User: The target is LptC from Bacteroidota, a periplasmic protein of the lipopolysaccharide export transporter. The site spans several strands and nearby loops, and my binder has 72 residues.

Target: MIVKRFSYFFFIGFIVSCNSTSSFTEINPAIFDNKSSSSTFIIQRMDFIETYISKIDFKANDSDKLNTNELDVQGDKRIITTNESEKNIVLRNNSIVRVWYKDHLVNNFIKSKVFYYENDKLICIKLYEILPNEFNIATLYKRTIYFHNDLPISDSDAFNQTNNTQTLAFLGREYLKNEYLSLK

Starting binder: MSAETYTVRLRLTRAERREIAREAESSGGDVSPVELARRRAVRLAEELMDSLADGRPFDPSPRSITVSRRRR

Backbone model:
Amino acid sequence: MIVKRFSYFFFIGFIVSCNSTSSFTEINPAIFDNKSSSSTFIIQRMDFIETYISKIDFKANDSDKLNTNELDVQGDKRIITTNESEKNIVLRNNSIVRVWYKDHLVNNFIKSKVFYYENDKLICIKLYEILPNEFNIATLYKRTIYFHNDLPISDSDAFNQTNNTQTLAFLGREYLKNEYLSLK
Amino acid sequence: MSAETYTVRLRLTRAERREIAREAESSGGDVSPVELARRRAVRLAEELMDSLADGRPFDPSPRSITVSRRRR
């Protein structure tokens, strides 16, 4: 789902003088705002991220189907499973591009956090929560946060006070550091 | 962009309901038929979650299920 409202066109201008451009590398740099409207830049950035993500996910799935002999020494994917937790790390050219944490919690709650990285910068977080409901019904919640230059540009549940955007972004950056350390 | 909520409903056949009832009885009352049915719905929702998270198509076959999607 892509929100098509209006753009945060003048972030650079606000930094320099107003919302005018001060960096010509990015015309519409990221603006941290949970009410962000659609803009050409934001839409294009989200489309780029989703295309990048699709390539990562496709390669990871293709390797699994082939029983991923590539995962020996130079594998692109590493899976670590415990009784209640699963961690799935995807690498490309020795860089971590995806980390997926899945936890089975008490009372049949299940949570997944998926973090995507490009050039060691967080570009997307996808969060999933499964809540048991009635005897034959379960609810699956999905939240997506997109980033540009470490700033959130879109958050589908920006008003979530339990898991605010900045806390999730911080966790995503810390997880990347920790996972690189664990690879050594 | 909007948060998404999926409702996963598992339609149980008569045979499946009997299986759940037998499992509940064999547990000596430790697990109710309602809880067993809830666990099956949770497992199905987990399959959907994994498919979405991993970018794979979700295939509910051969089960009789209803999945509805709600945006805010």

Model: The binder's first strand pairs with a target strand, while its second helix lies across the sheet. All structures and binding effects here are model predictions, not experimental findings.

User: Is the mutant with Ala3 to Glu and Arg56 to Ile better, worse or the same?

Model: Predicted to be much worse. Position 3 loses its backbone hydrogen bond to target Ser156 and brings a possibly repulsive charge near target Asp157. In the binder's loop, Ile56 still touches target Asn61.

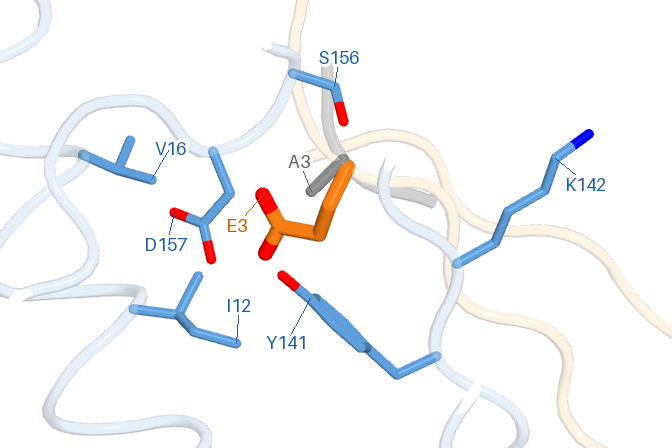
Ala3 to Glu near target Ser156 and Asp157, with the old side chain gray, the new orange and target residues blue. In every panel, a dashed line is a polar contact in that particular model; the text counts only contacts that most of the models share.

User: Do Tyr6 to Arg and Met49 to Leu weaken the interaction?

Model: Yes, it is predicted to weaken. Arg6 keeps only its backbone bond to target Leu140. On the helix, the shorter Leu49 gains target Glu129 but loses Lys102, Ser112 and Leu140.

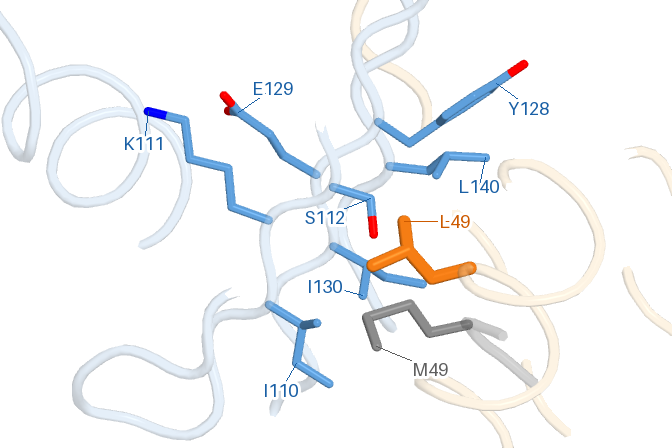
Met49 to Leu near target Ile110, Tyr128 and Ile130.

User: With Ala45 to Leu and Leu48 to Ile, is binding tightened or loosened?

Model: Seemingly neither, as modelled. Leu45 adds contact with target Pro132 and Ala138 while Ile48 leaves target Leu140, perhaps an even trade.

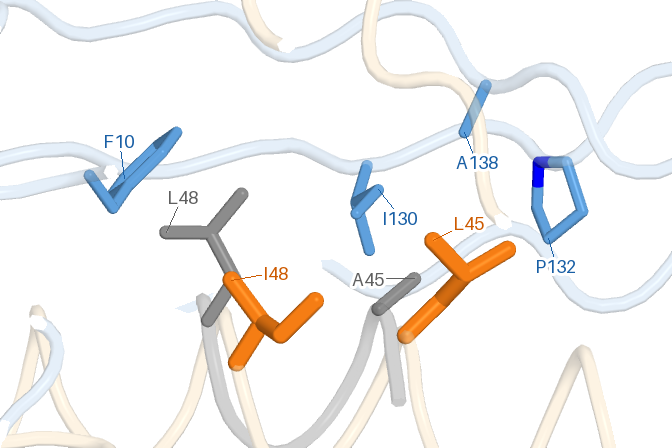
Ala45 to Leu and Leu48 to Ile, with target Ile130 and Pro132.

User: Should we expect Thr5 to Ser and Ala45 to Ile to improve the binder?

Model: No, expect a decline. Ser5 remains peripheral and Ile45 reaches target Ala138, but the binder shifts, losing its salt bridge to target Lys142.

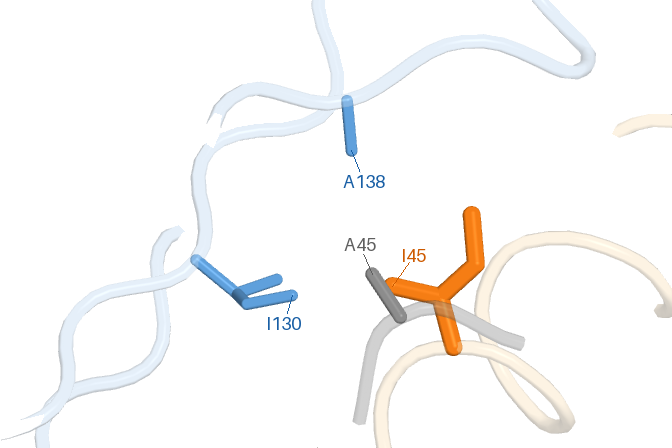
Ala45 to Ile beside target Ile130 and Ala138.

User: How does Ala3 to Leu with Thr5 to Ile compare?

Model: Better, by prediction, so this becomes the parent sequence. Position 3 trades its bond to target Ser156 for contact with Asp157, and Ile5 only grazes the target. Isoleucine's preference for strands may contribute.

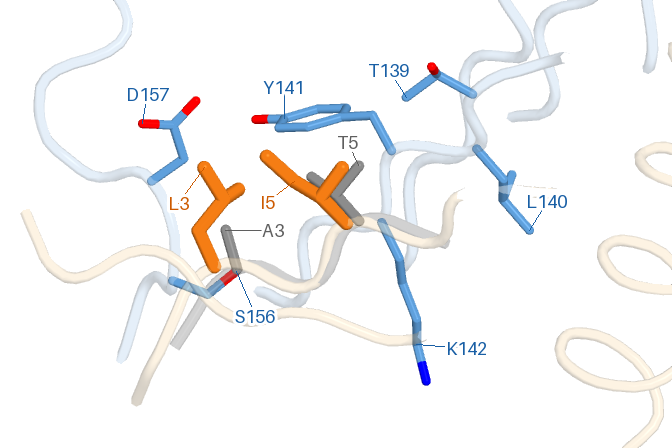
Ala3 to Leu and Thr5 to Ile near target Tyr141 and Asp157.

User: Do Ala53 to Tyr and Arg56 to Asn weaken binding?

Model: Yes, sharply, in the model. Tyr53 gains hydrogen bonds to target Asp57 and Arg98, but Asn56 loses target Asn61, and binder Glu46 loses target His104. The bulky ring may unsettle the helix.

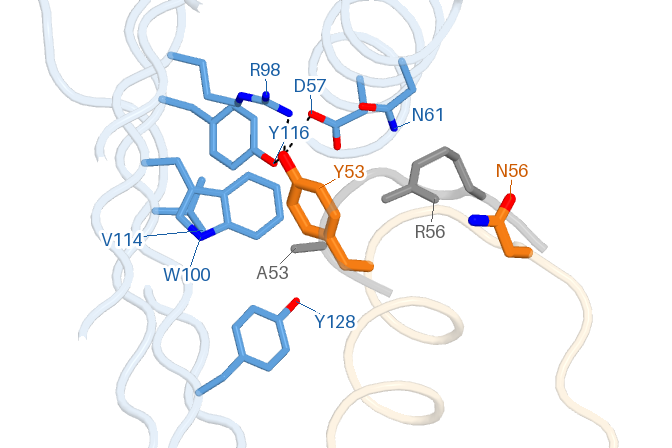
Ala53 to Tyr and Arg56 to Asn near target Asn61, Arg98 and Trp100.

User: With Arg63 to His and Arg70 to Ser, is binding tightened or loosened?

Model: Tightened, the model suggests, and both carry forward. Neither position holds the target before or after, so contacts don't explain it.

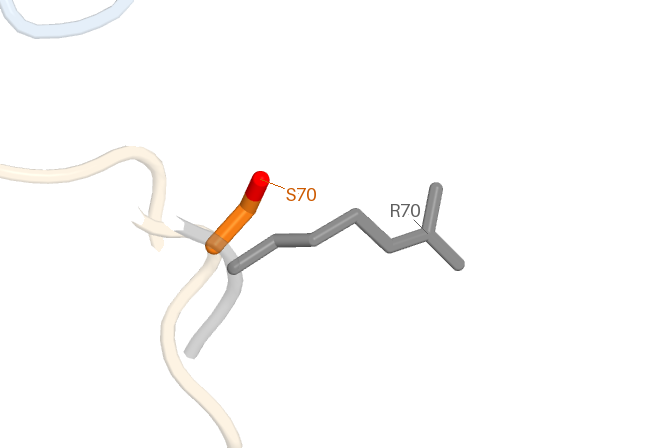
Arg70 to Ser, with no target residue close enough to draw.

User: Would Glu4 to Arg and Tyr6 to Lys improve the binder?

Model: No, expect a steep decline. Glu4's salt bridge and backbone bond to target Lys142 vanish. Lys6 pairs there instead, suggesting the strand slips by two residues.

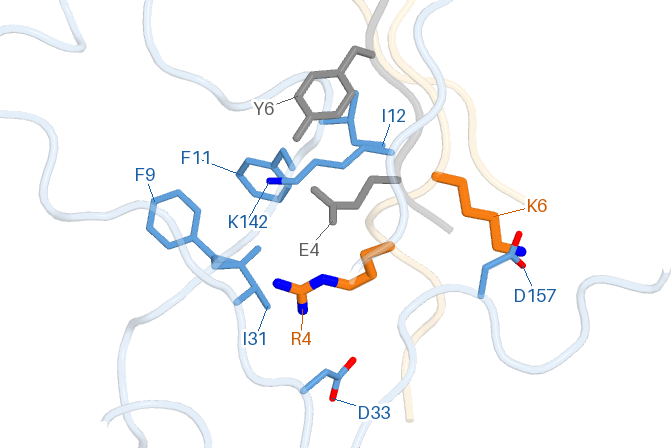
Glu4 to Arg and Tyr6 to Lys near target Lys142.

User: Is Glu4 to Asp with Ala53 to Gly better or worse than the parent sequence?

Model: Far worse, as predicted. The shorter Asp4 loses the salt bridge to target Lys142. Gly53 lacks the methyl that rests against target Trp100 and Tyr128, and may destabilize the helix.

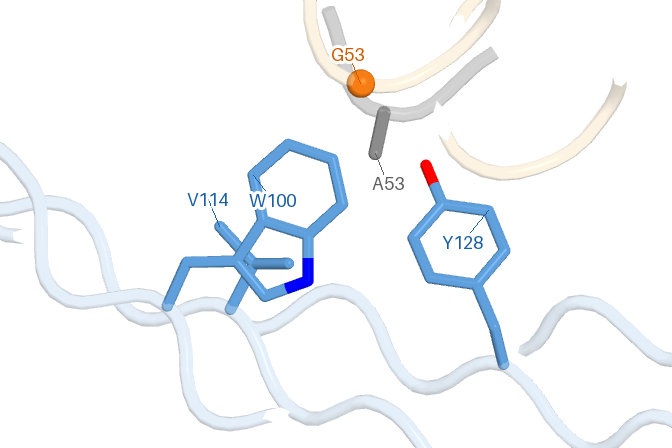
Ala53 to Gly beside target Trp100 and Tyr128.

User: Do Met1 to Ala, Tyr6 to Glu, Arg38 to Lys and Arg56 to Lys weaken the interaction?

Model: Yes, a large loss is predicted. Glu6 takes over pairing with target Lys142, again suggesting slippage. Ala1 disengages, Lys38 loses target Pro132, and Lys56 loses the hydrogen bond to target Asn61.

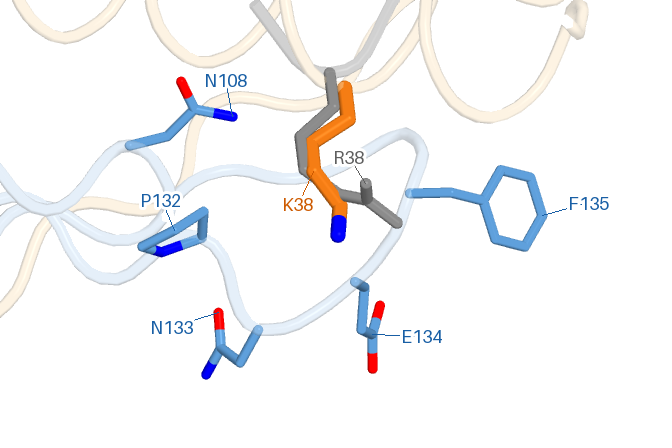
Arg38 to Lys near target Pro132 and Phe135.

User: Do Asp50 to Ser and Arg56 to Met tighten or loosen binding?

Model: They loosen it greatly, by prediction. Ser50 gives up contact with target Trp100 and the salt bridge to Lys102. Met56 touches target Asn61 without arginine's hydrogen bond.

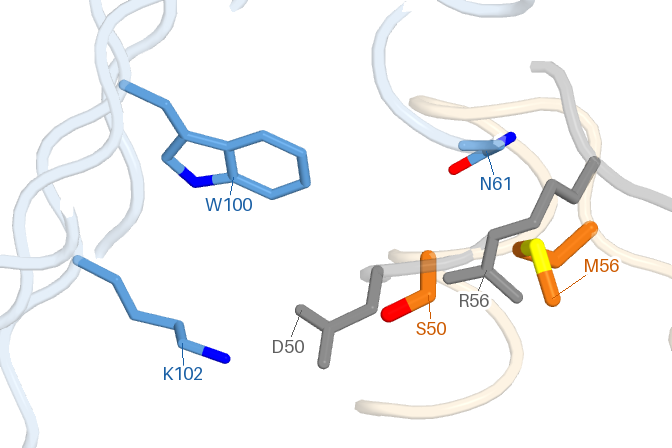
Asp50 to Ser and Arg56 to Met near target Asn61, Trp100 and Lys102.

User: Should Leu3 to His and Ala41 to Trp help?

Model: No, expect a large decline. Leu3 meets target Arg143 and Ser156 in the current parent sequence, whereas His3 holds neither. Trp41 adds target Pro132, but binder Arg38 loses it, possibly through crowding.

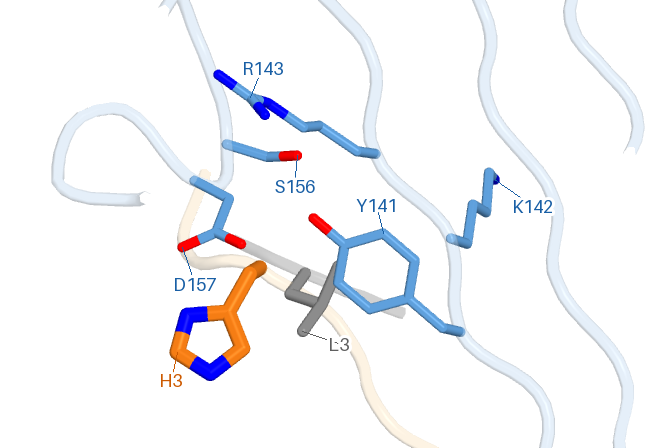
Leu3 to His near target Arg143 and Ser156.

User: Is the mutant with Ala41 to Arg and Asp50 to Glu better, worse or the same?

Model: Much worse, as modelled. The binder shifts and Arg41 loses target Ile137. The longer Glu50 still bridges to target Lys102 but approaches target Glu86, which may repel it.

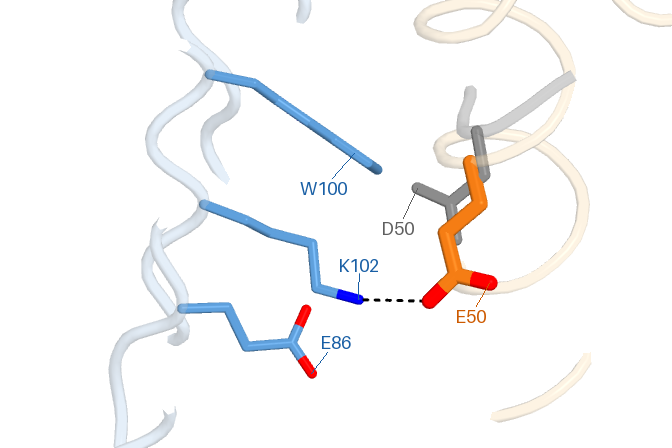
Asp50 to Glu near target Glu86 and Lys102.

User: Do Glu4 to Ile and Ala53 to Ser weaken binding?

Model: No, predicted binding is essentially unaffected, and the parent sequence stays. Ile4 retains the backbone bond to target Lys142, suggesting the salt bridge is dispensable here. Little Ser53 still fits against target Trp100 and Tyr128, and hydrogen-bonds to Ser112.

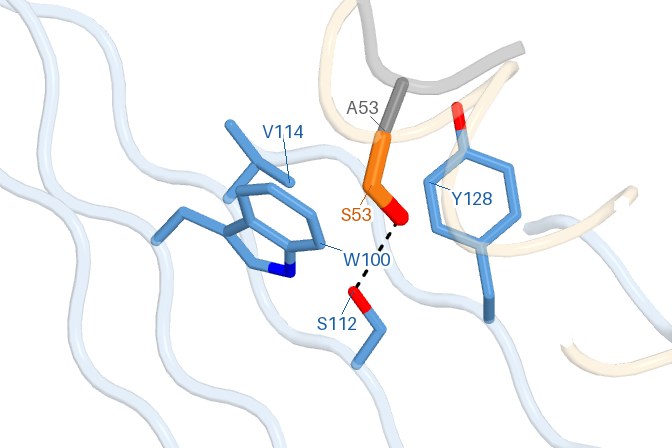
Ala53 to Ser among target Trp100, Ser112 and Tyr128.

User: With Leu44 to Ala, Glu47 to Ala, Ile65 to Val and Ser68 to Thr, is binding tightened or loosened?

Model: Tightened, by prediction, making this the parent sequence. These helix and second-strand positions have no consistent target contact either way, leaving the gain unexplained.

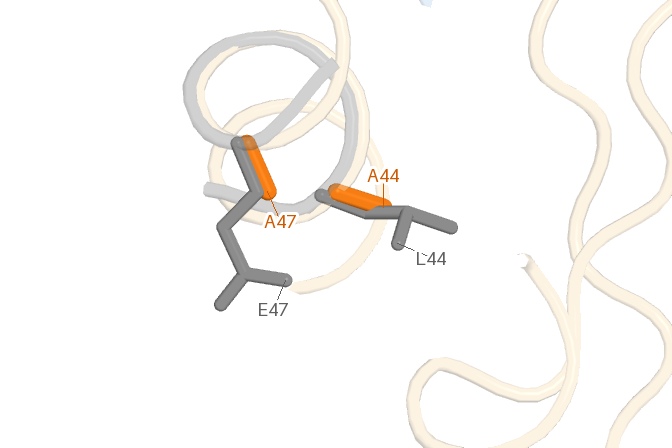
Leu44 to Ala and Glu47 to Ala, with no target residue near enough to show.

User: Would Val42 to Leu and Ala53 to Asp improve the binder?

Model: No, expect a sharp drop. Leu42 loses target Ile110. Asp53 bridges to target Arg98, but leaves the target's aromatic rings and sits near its like-charged Asp57.

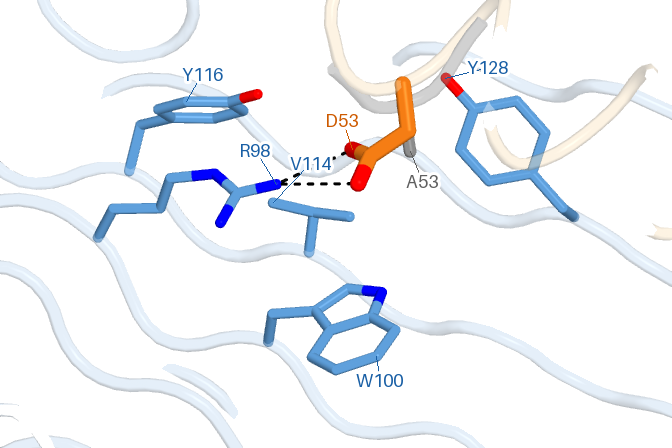
Ala53 to Asp near target Arg98, Trp100 and Tyr128.

User: How does the mutant with Leu3 to Asn, Ile5 to Leu, Val42 to Ser and Glu46 to Arg compare?

Model: Far worse, the model predicts. Asn3 loses target Arg143, while Leu5 keeps target Tyr141. Ser42 surrenders valine's hydrophobic contacts, and the charge reversal at 46 removes bonds to target Lys102 and His104.

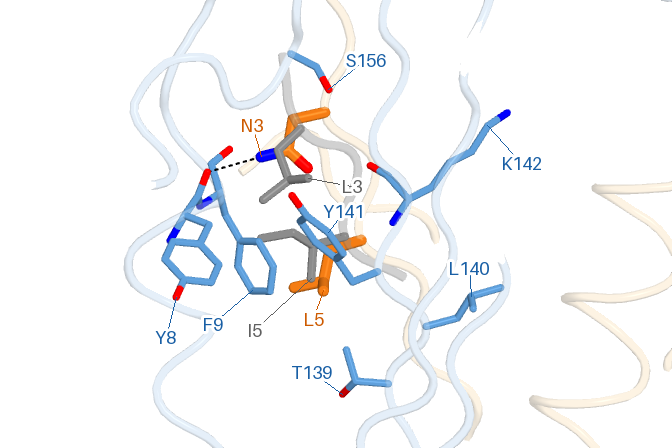
Leu3 to Asn and Ile5 to Leu near target Tyr141 and Ser156.

User: Which design is best overall?

Model: The one carrying Leu3, Ile5, Ala44, Ala47, His63, Val65, Thr68 and Ser70, predicted to bind far better than the start: MSLEIYTVRLRLTRAERREIAREAESSGGDVSPVELARRRAVRAAEALMDSLADGRPFDPSPHSVTVTRSRR

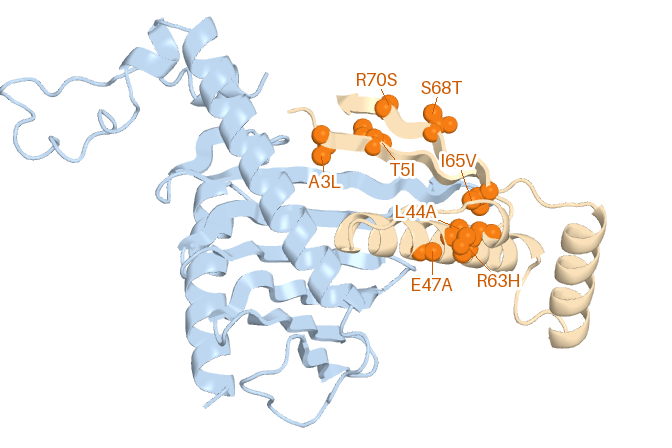
The final complex, with the target pale blue, the binder pale orange and substituted side chains as orange spheres.

User: What does this target want from a binder?

Model: The predictions favor a strand whose positions 4, 6, 8 and 10 pair with target Lys142, Leu140, Ala138 and Asn136, with Leu3, Ile5 and Tyr6 along it. On the helix, they favor hydrophobic Val42 and Met49 against target Ile110, acidic Glu46 and Asp50 beside target Lys102, and alanine or serine at 53 against target Trp100 and Tyr128. Beyond it, Arg56 hydrogen-bonds to target Asn61.

They disfavor charge at binder position 6, bulk at 41, glycine, aspartate or tyrosine at 53, and replacing Arg56. Every mutant combines substitutions, so each of these preferences is an inference.